# Mutating a nanobody against a Rad51-like domain

The starting design is a nanobody that sits across a patch of helices and an adjoining strand on its target, a DNA recombination and repair protein Rad51-like C-terminal domain-containing protein from Pleistophoridae. Every structure and binding change here comes from a computational prediction, with nothing measured.

Target sequence: MLEYNGIVEIAGKKGSGRTNLVLKESLCKRTLFISVKPFPINRYADLLTKKYGNSILEIDNHLNNTFIIIISQIEKMEAFILHKLDSMVKQHGIALIVLYEIDFVLLDDCIEMSSIFHIMNKLHRIRHSNGLHVVFVTLYRKVFSYNYNIRMSMEYFINERYHVIRRNGERTITRIGHINDGVFNMQITNDDVTCARAKGNEN

Starting nanobody: EVQLVESGGGLVQPGGSLRLSCVGSGRLFIYAPIGWYRQAPGQEPEFLARISSLLSADYADSVKGRFTISRDLAKSTVYLQMDYLKPEDTAVYYCNADRPNLGIYAWGQGTQVTVSS

Predicted starting complex, target first:
Amino acid sequence: MLEYNGIVEIAGKKGSGRTNLVLKESLCKRTLFISVKPFPINRYADLLTKKYGNSILEIDNHLNNTFIIIISQIEKMEAFILHKLDSMVKQHGIALIVLYEIDFVLLDDCIEMSSIFHIMNKLHRIRHSNGLHVVFVTLYRKVFSYNYNIRMSMEYFINERYHVIRRNGERTITRIGHINDGVFNMQITNDDVTCARAKGNEN
Amino acid sequence: EVQLVESGGGLVQPGGSLRLSCVGSGRLFIYAPIGWYRQAPGQEPEFLARISSLLSADYADSVKGRFTISRDLAKSTVYLQMDYLKPEDTAVYYCNADRPNLGIYAWGQGTQVTVSS
């Protein structure tokens, strides 16, 4: 699986496999999903069924370690992250925070630059003080999309970026801005997601 | 999203029985605890019984021995068997799904139970 150092972004177009990748990564961790959109429960259930079979007990126990929050308004998102997230992380022993496509909320033209800084800085502090991982799942956009300044403020806090690409039915994951060891092949089936480091694609 | 529909209410004489059904939808329904509540006019809602995804049941003292909660996971249905009904059992009965960590909060529309001669 991918190595996560600091705050990580997984970017790609719709249908590239970003959701499947992050759901697979969450199966082994106490995970909090913060999402603007409805959680992809059917796909998550497929992955859990692969892992545990049809065991109601094991899936129910896993679901005790899954936390899902839907927040569609920037003011509520900021308030949650600034004032409630740290205590929730500590109370439940959260090991992974996934911010699923909240770039639609954070990159709105009406959002204040200071709100982005406060959110990202708080996430950085929570990650550091609790020793957990933070992952953003975002849609790939050209650098000059609207909200460019907000995007650059967000990127200041991101330590690693991965781009998920689907081309001719094949999916690859590329570590943006790093050489040689950042390419992975990904397979998505009805009930599983697997990743392997690409062989021999470097120098 | 979880949605719930109650059925099985109606008019019954004192000492009679009814079986209420709560049919749920959504993939997470079978993983949510399901409870039954009732509310008579002018009164606060009262908890009656709850059953977990693992079929563990809890009852309010007021209904122990008379009400039985059960769950058919394959049919996505929770039942409340009510025996030895009394006039004070007259109320609207609601089922509820509640698993906050998964964002599950759902109530049915309610089903009227009337116990009178």
């Amino acid at each position: 699986m991918l190595e996560y150092n600091g705050i990580v972004e997984i970017a790609g177009k719709k249908g590239s496999g970003r959701t499947n990748l992050v759901l697979k990564e969450s199966l082994c961790k106490r995970t909090l999903f913060i999402s603007v959109k409805p959680f992809p429960i059917n796909r998550y259930a497929d992955l859990l069924t692969k892992k545990y079979g049809n065991s109601i007990l094991e899936i129910d126990n896993h679901l005790n370690n899954t936390f899902i929050i839907i927040i569609s308004q920037i003011e509520k998102m900021e308030a949650f992250i600034l004032h409630k997230l740290d205590s929730m992380v500590k109370q439940h022993g959260i090991a992974l925070i996934v911010l699923y496509e909240i770039d639609f909320v954070l990159l709105d033209d009406c959002i204040e630059m200071s709100s982005i800084f406060h959110i990202m800085n708080k996430l950085h502090r929570i990650r550091h003080s609790n020793g957990l991982h933070v992952v953003f799942v975002t849609l790939y956009r050209k650098v000059f999309s609207y909200n460019y300044n907000i995007r650059m403020s967000m990127e200041y806090f991101i330590n690693e970026r991965y781009h998920v690409i689907r081309r001719n039915g094949e999916r690859t994951i590329t570590r943006i801005g790093h050489i040689n060891d950042g390419v992975f092949n990904m397979q998505i089936t009805n009930d599983d997601v697997t990743c392997a480091r690409a062989k021999g694609n470097e120098n | 999203e979880v949605q719930l529909v109650e059925s099985g209410g109606g008019l019954v004489q004192p000492g009679g029985s009814l079986r209420l059904s709560c049919v749920g939808s959504g993939r997470l329904f079978i993983y949510a605890p399901i409870g039954w509540y009732r509310q008579a006019p002018g009164q606060e809602p009262e908890f009656l019984a709850r059953i977990s995804s693992l079929l563990s049941a809890d009852y309010a003292d007021s209904v122990k021995g008379r009400f039985t909660i059960s769950r058919d996971l394959a049919k996505s249905t929770v039942y409340l068997q009510m025996d030895y009904l009394k006039p004070e059992d007259t109320a609207v009965y609601y089922c509820n799904a509640d698993r906050p960590n998964l964002g599950i909060y759902a109530w049915g529309q309610g089903t009227q139970v009337t116990v009178s001669s």

Numbering runs sequentially along each chain, without an antibody scheme. In the binder's CDR1, Arg27 forms a salt bridge with target Asp46, Leu28 rests on target Ile41, and Tyr31 lies against target Ile59 and Leu63. In CDR2, Ser53 hydrogen-bonds to target Asp60, while Leu54 covers target Ile56 and Leu57.

CDR3 spans helix and strand. Its Arg99 engages target Asp60, Leu63 and Asn64, its Asn101 hydrogen-bonds to the target backbone, and its Leu102 lies on target Leu63 and Thr66. Each round mutates the working design, meaning the best so far, and is compared with it.

## Round 1: Arg27Asn

Arg27Asn in CDR1 is predicted to be deleterious. The long, positive arginine reaches target Asp46, whereas the shorter, neutral asparagine hydrogen-bonds to target Asn42. Binder Tyr31 also trades target Ile59 for Ile41 and Ala45. The new hydrogen bond seems a poor replacement for the salt bridge.

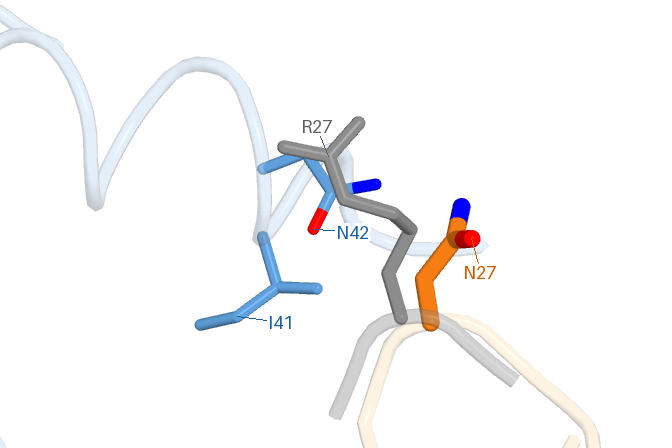
Arg27Asn near target Ile41 and Asn42, with the old binder laid onto the new pose, the old side chain gray, the new one orange and the target blue. The close-ups each come from a single predicted structure, whose polar contacts are dashed; only those that persist from model to model count as bonds in the text.

## Round 2: Tyr31Thr

Predicted affinity decreases with Tyr31Thr in CDR1. Threonine keeps target Leu63 and reaches Ile41, but gives up Ile59, and binder Leu28 loses its hold on target Ile41. A small side chain probably cannot cover this hydrophobic helix face as the aromatic ring does.

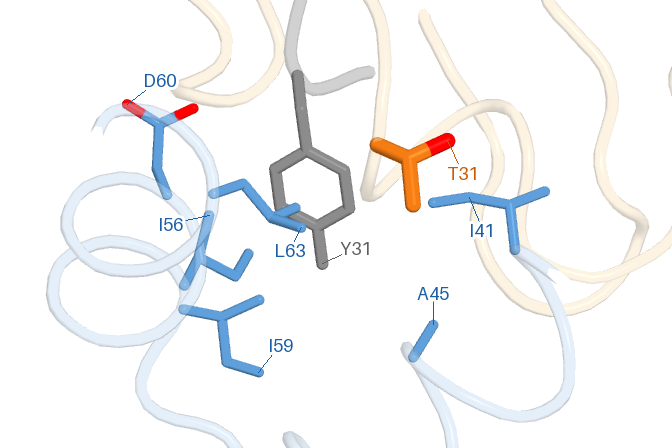
Tyr31Thr among target Ile41, Ile59, Asp60 and Leu63.

## Round 3: Tyr31Arg + Leu54Phe

Tyr31Arg + Leu54Phe is predicted to be highly damaging, and no reliable binding arrangement emerges. The pair puts a charge where the ring met target Ile59 and Leu63, and enlarges the CDR2 residue over target Ile56 and Leu57. Either could disturb the fit.

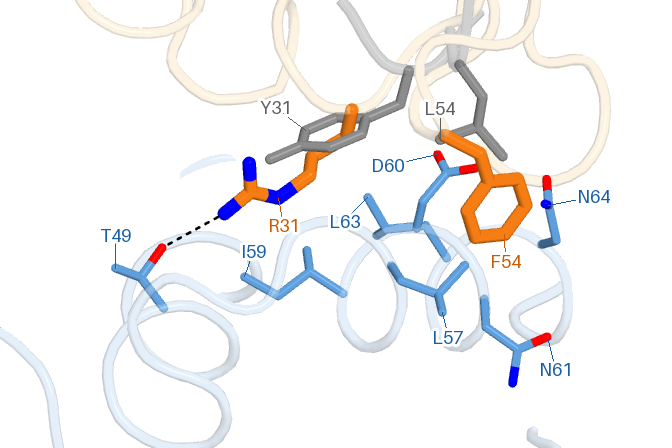
Tyr31Arg + Leu54Phe with target Leu57, Ile59, Asp60 and Leu63.

## Round 4: Tyr31Leu + Arg99Met

The Tyr31Leu + Arg99Met variant is expected to be a much weaker binder, and its placement is uncertain. Methionine cannot reproduce arginine's salt bridge to target Asp60 or its hydrogen bonds to Asn64 and the Asp60 backbone. Leucine stays hydrophobic but lacks tyrosine's broad ring. The two effects cannot be separated.

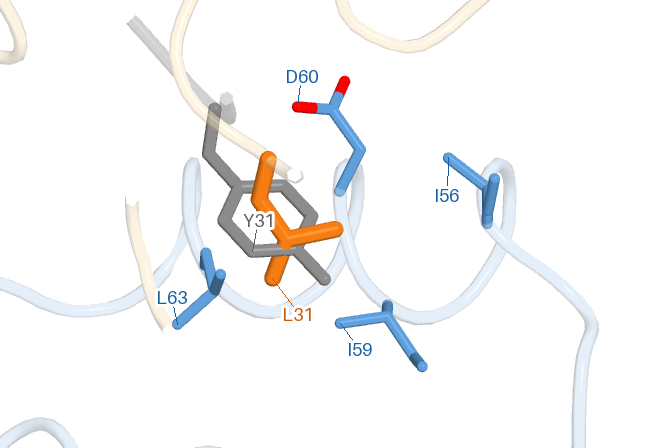
Tyr31Leu beside target Ile56, Ile59, Asp60 and Leu63.

## Round 5: Arg27His + Asn101Met

Arg27His + Asn101Met is expected to hurt badly, leaving no trustworthy model of the complex. Histidine is short and mostly uncharged, an unlikely partner for target Asp46. Methionine lacks the amide with which binder Asn101 hydrogen-bonds to the backbone of target Leu63 and Thr66, so two polar anchors are probably compromised together.

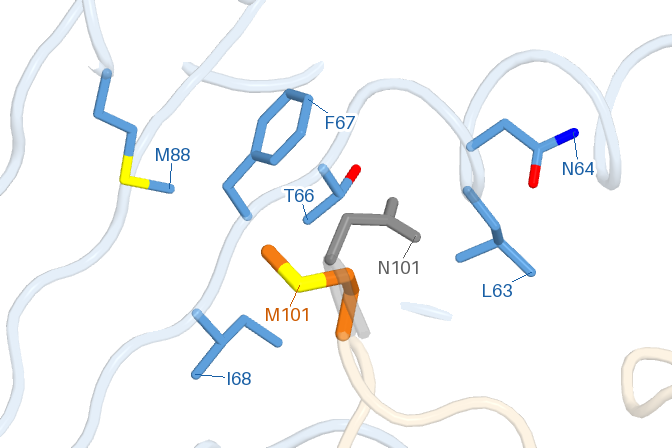
Asn101Met near target Leu63, Thr66, Phe67 and Ile68.

## Round 6: Leu54Phe

On its own, Leu54Phe is predicted to be damaging, though less so than with Tyr31Arg. The ring keeps leucine's contacts with target Ile56 and Leu57 and extends to Asp60, while binder Ser53 loses its hydrogen bond to that aspartate. Crowding beside the acid is one possible cause; the extra contact brings no predicted benefit.

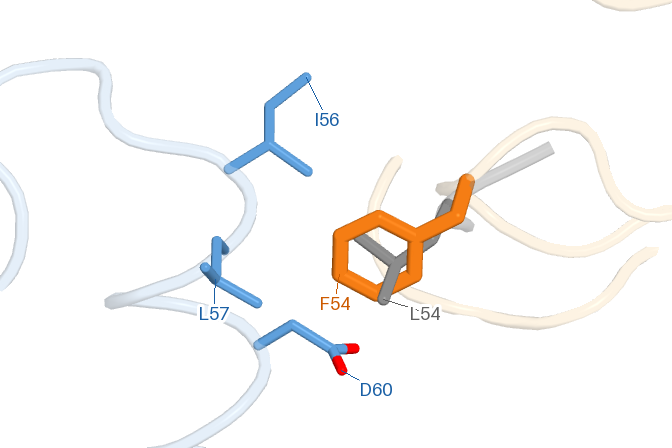
Leu54Phe against target Ile56, Leu57 and Asp60.

## Round 7: Arg27Asp + Arg99Asp

Predicted affinity decreases sharply with Arg27Asp + Arg99Asp, and the nanobody cannot be placed reliably. The arginines pair with target Asp46 and Asp60, respectively. Reversing both charges likely replaces attraction with repulsion on each helix.

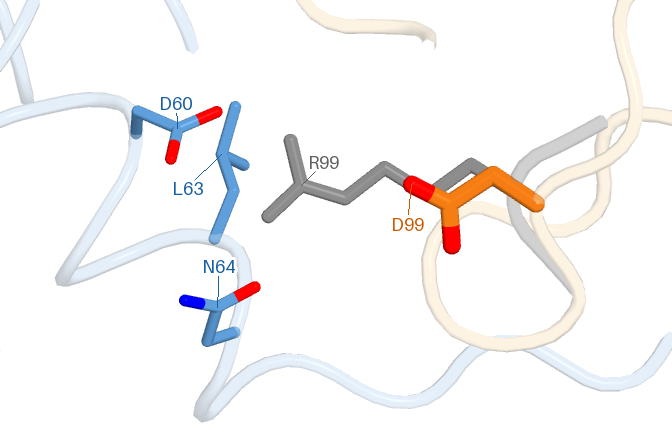
Arg99Asp laid onto the earlier pose, near target Asp60, Leu63 and Asn64.

## Round 8: Arg27Ser + Leu28Glu

Arg27Ser + Leu28Glu is predicted to be strongly deleterious, with no dependable bound structure. Serine cannot form the salt bridge to target Asp46, and glutamate brings a negative charge where leucine touched target Ile41. Both are plausible liabilities.

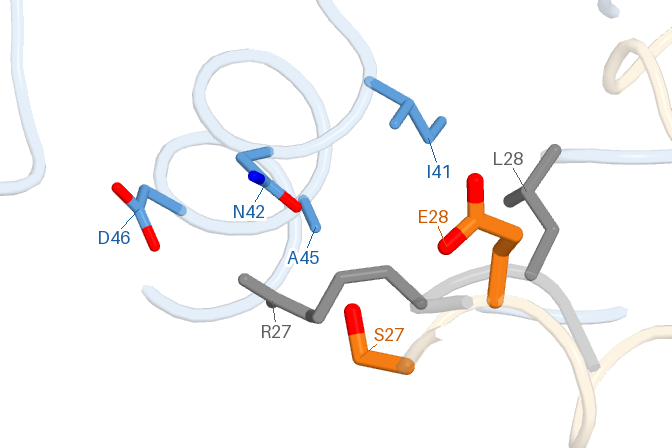
Arg27Ser + Leu28Glu laid onto the earlier pose, by target Ile41, Asn42, Ala45 and Asp46.

## Round 9: Asn101Lys

Asn101Lys alone is expected to hurt severely, and the binding geometry becomes uncertain. This CDR3 asparagine hydrogen-bonds to the backbone of target Leu63 and Thr66, touches Phe67, and pairs its own backbone with that of target Ile68. Its compact amide can both donate and accept hydrogen bonds, which a long, charged lysine probably cannot imitate in this space.

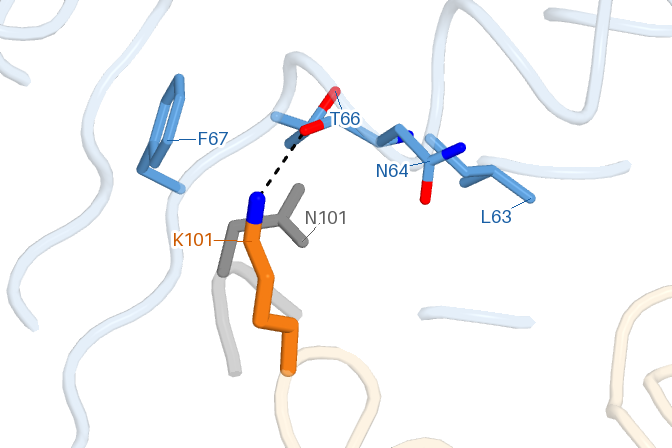
Asn101Lys beside target Leu63, Asn64, Thr66 and Phe67.

## Round 10: Leu28Ile + Pro33Thr

Leu28Ile + Pro33Thr in CDR1 is predicted to be beneficial, and the pair becomes part of the working design. Isoleucine keeps target Ile41, adds Leu63 and makes a backbone hydrogen bond to target Asn42. Binder Arg27 also gains a backbone hydrogen bond to that asparagine, and binder Leu102 reaches target Ile68.

Binder position 33 has no consistent target contact before or after. Isoleucine's branching may fit better, or removing proline may let the loop settle, but neither mutation is tested alone.

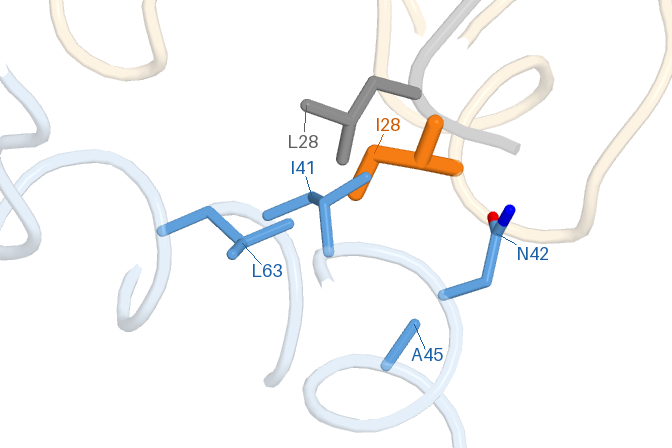
Leu28Ile with target Ile41, Asn42, Ala45 and Leu63.

## Round 11: Leu102Gly

Leu102Gly is expected to give a weaker binder. In CDR3, leucine bridges target Leu63, Thr66 and Ile68, while glycine only grazes Ile68. Binder Ile28 also loses target Leu63. New hydrogen bonds from binder Glu1 and Asn101 apparently cannot offset the missing hydrophobic bulk.

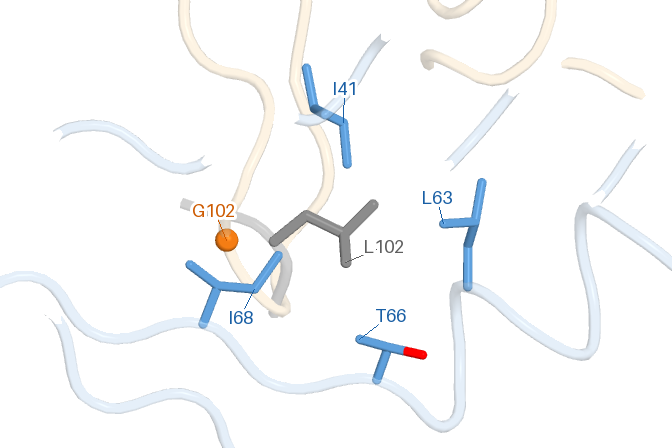
Leu102Gly near target Ile41, Leu63, Thr66 and Ile68.

## Round 12: Gly26Ala + Gly103Gln

Gly26Ala + Gly103Gln is predicted to be very damaging. Binder position 26 in CDR1 remains at the fringe, brushing target Asn42 and now Ile41. In CDR3, glutamine rests on target Ile68 and hydrogen-bonds to its backbone, where glycine hardly touched. These contacts do not explain the loss; strain from replacing a flexible glycine is possible.

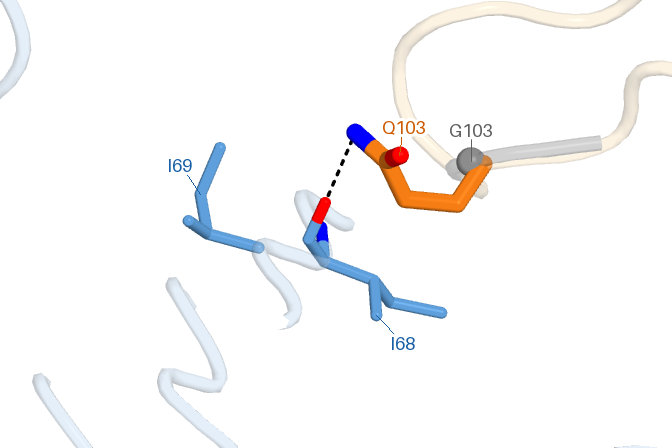
Gly103Gln beside target Ile68 and Ile69.

## Round 13: Asn101Asp + Leu102Ile

With Asn101Asp + Leu102Ile, predicted affinity decreases steeply and no convincing complex forms in the model. Aspartate has asparagine's shape, but its side chain cannot donate hydrogen bonds to the target's backbone carbonyls. Isoleucine changes the branching over target Leu63, Thr66 and Ile68, and may contribute too.

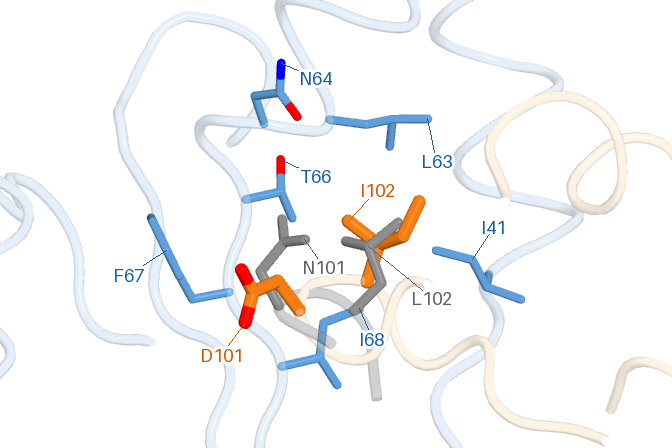
Asn101Asp + Leu102Ile laid onto the earlier pose, by target Leu63, Thr66, Phe67 and Ile68.

## Round 14: Leu102Lys

Leu102Lys is predicted to be severely deleterious, with the nanobody's position left in doubt. Leucine occupies a largely nonpolar spot formed by target Leu63, Thr66 and Ile68. Burying a charge there probably costs even more than leaving it empty with glycine.

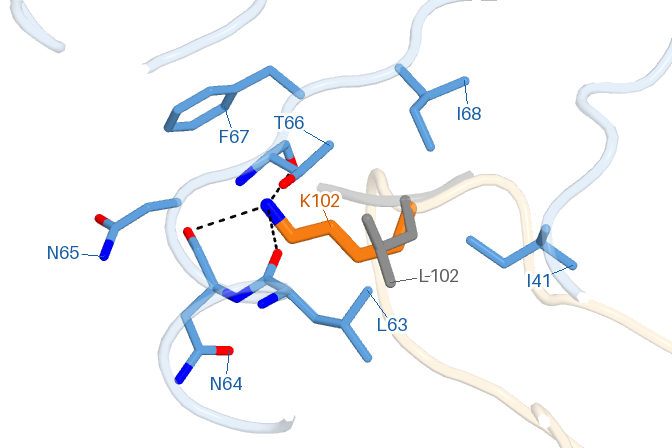
Leu102Lys among target Ile41, Leu63, Thr66 and Ile68.

## Round 15: Ile28Ala + Tyr31Asn

Ile28Ala + Tyr31Asn is expected to be a far weaker binder. Alanine retains target Ile41 but loses Leu63 and the backbone hydrogen bond to Asn42. Asparagine still touches target Ile59 and Leu63, but swaps the ring's contact with Ile56, present in the working design, for a hydrogen bond to its backbone. Shrinking both residues likely leaves too little hydrophobic cover.

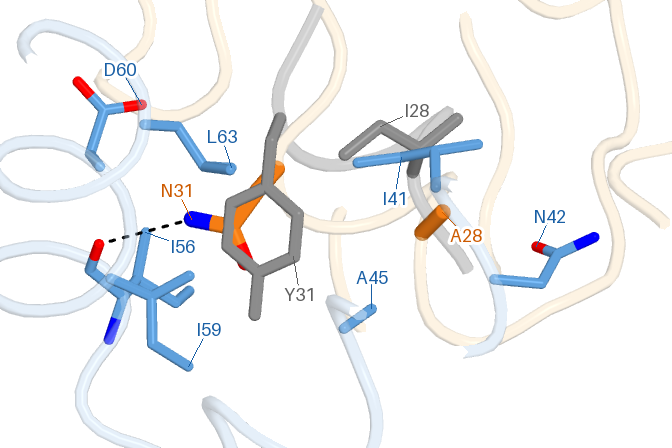
Ile28Ala + Tyr31Asn facing target Ile41, Ile56, Ile59 and Leu63.

## Round 16: Ser53Tyr + Leu54Lys

Ser53Tyr + Leu54Lys in CDR2 is predicted to be neutral, so the working design stands. Tyrosine leans on target Asp60 in place of serine's hydrogen bond. Lysine makes no lasting contact, where leucine now meets target Leu57 and Asp60. Gains elsewhere, including binder Ile28 on target Asn42 and Ala45, may compensate. Losing the serine's hydrogen bond is therefore unlikely to explain round 6 fully.

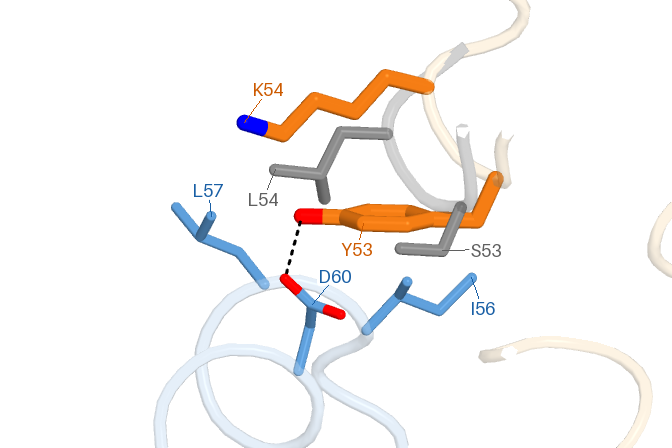
Ser53Tyr + Leu54Lys near target Ile56, Leu57 and Asp60.

## Round 17: Arg27Leu + Leu102Ser

Arg27Leu + Leu102Ser is expected to hurt greatly, and yields no credible docking. In the working design, this arginine touches target Ala45, hydrogen-bonds to Thr49 and pairs with Asp46; leucine can supply neither polar interaction. Serine removes bulk over target Leu63 and Ile68. Both positions have already proved sensitive individually in the predictions.

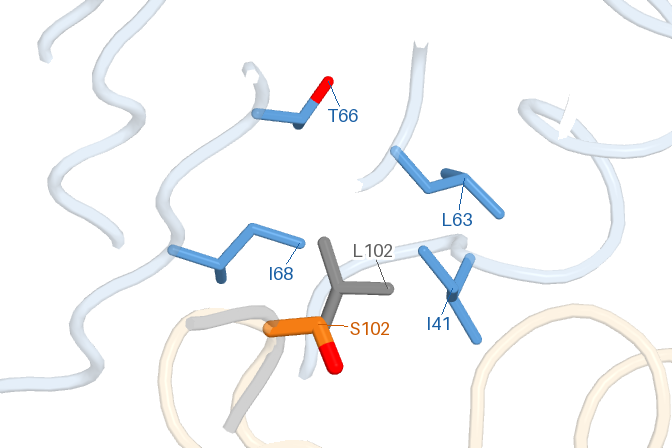
Leu102Ser laid onto the earlier pose, near target Ile41, Leu63, Thr66 and Ile68.

## Round 18: Gly103Ala

Gly103Ala is predicted to be advantageous and is carried forward. Glycine only skims target Ile68, whereas alanine's methyl sits against both Ile68 and Ile70, plausibly extending the hydrophobic contact along the strand. Binder Ile28 exchanges target Leu63 for Asn42. The larger, polar glutamine of round 12 may fit less well here, although Gly26Ala clouds that comparison.

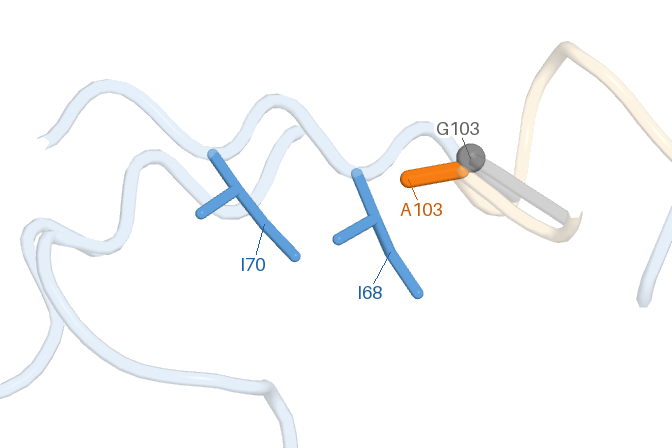
Gly103Ala against target Ile68 and Ile70.

## The resulting design and what the target favors

The best design overall carries Leu28Ile + Pro33Thr + Gly103Ala. It is expected to be a stronger binder than the start, and its interface is modelled with confidence.

Final nanobody: EVQLVESGGGLVQPGGSLRLSCVGSGRIFIYATIGWYRQAPGQEPEFLARISSLLSADYADSVKGRFTISRDLAKSTVYLQMDYLKPEDTAVYYCNADRPNLAIYAWGQGTQVTVSS

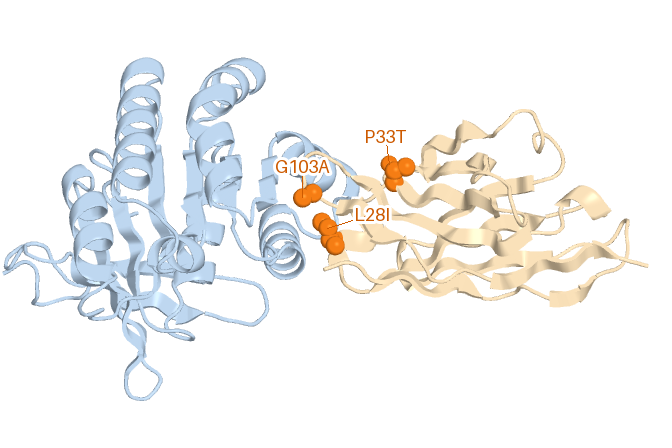
The whole final complex, with the target pale blue, the binder pale orange and side chains changed from the start as orange spheres.

On the helices, the predictions favor binder Arg27 opposite target Asp46 and binder Arg99 opposite target Asp60, though Arg99 is only ever changed alongside another residue. Between these charges, they favor substantial hydrophobic cover: binder Ile28 on target Ile41, in the company of Thr33, and binder Tyr31 across target Ile56, Ile59 and Leu63.

At the strand, they favor binder Asn101 for hydrogen bonds to the target backbone, Leu102 over target Leu63, Thr66 and Ile68, and a small Ala103 against target Ile68 and Ile70. CDR2 appears more permissive, although phenylalanine at binder position 54 is disfavored.

The predictions argue against removing or reversing the arginine charges, shrinking the main hydrophobic side chains, and placing a charge at binder position 101 or 102. Additional contacts or hydrogen bonds alone are a poor guide to predicted affinity on this surface.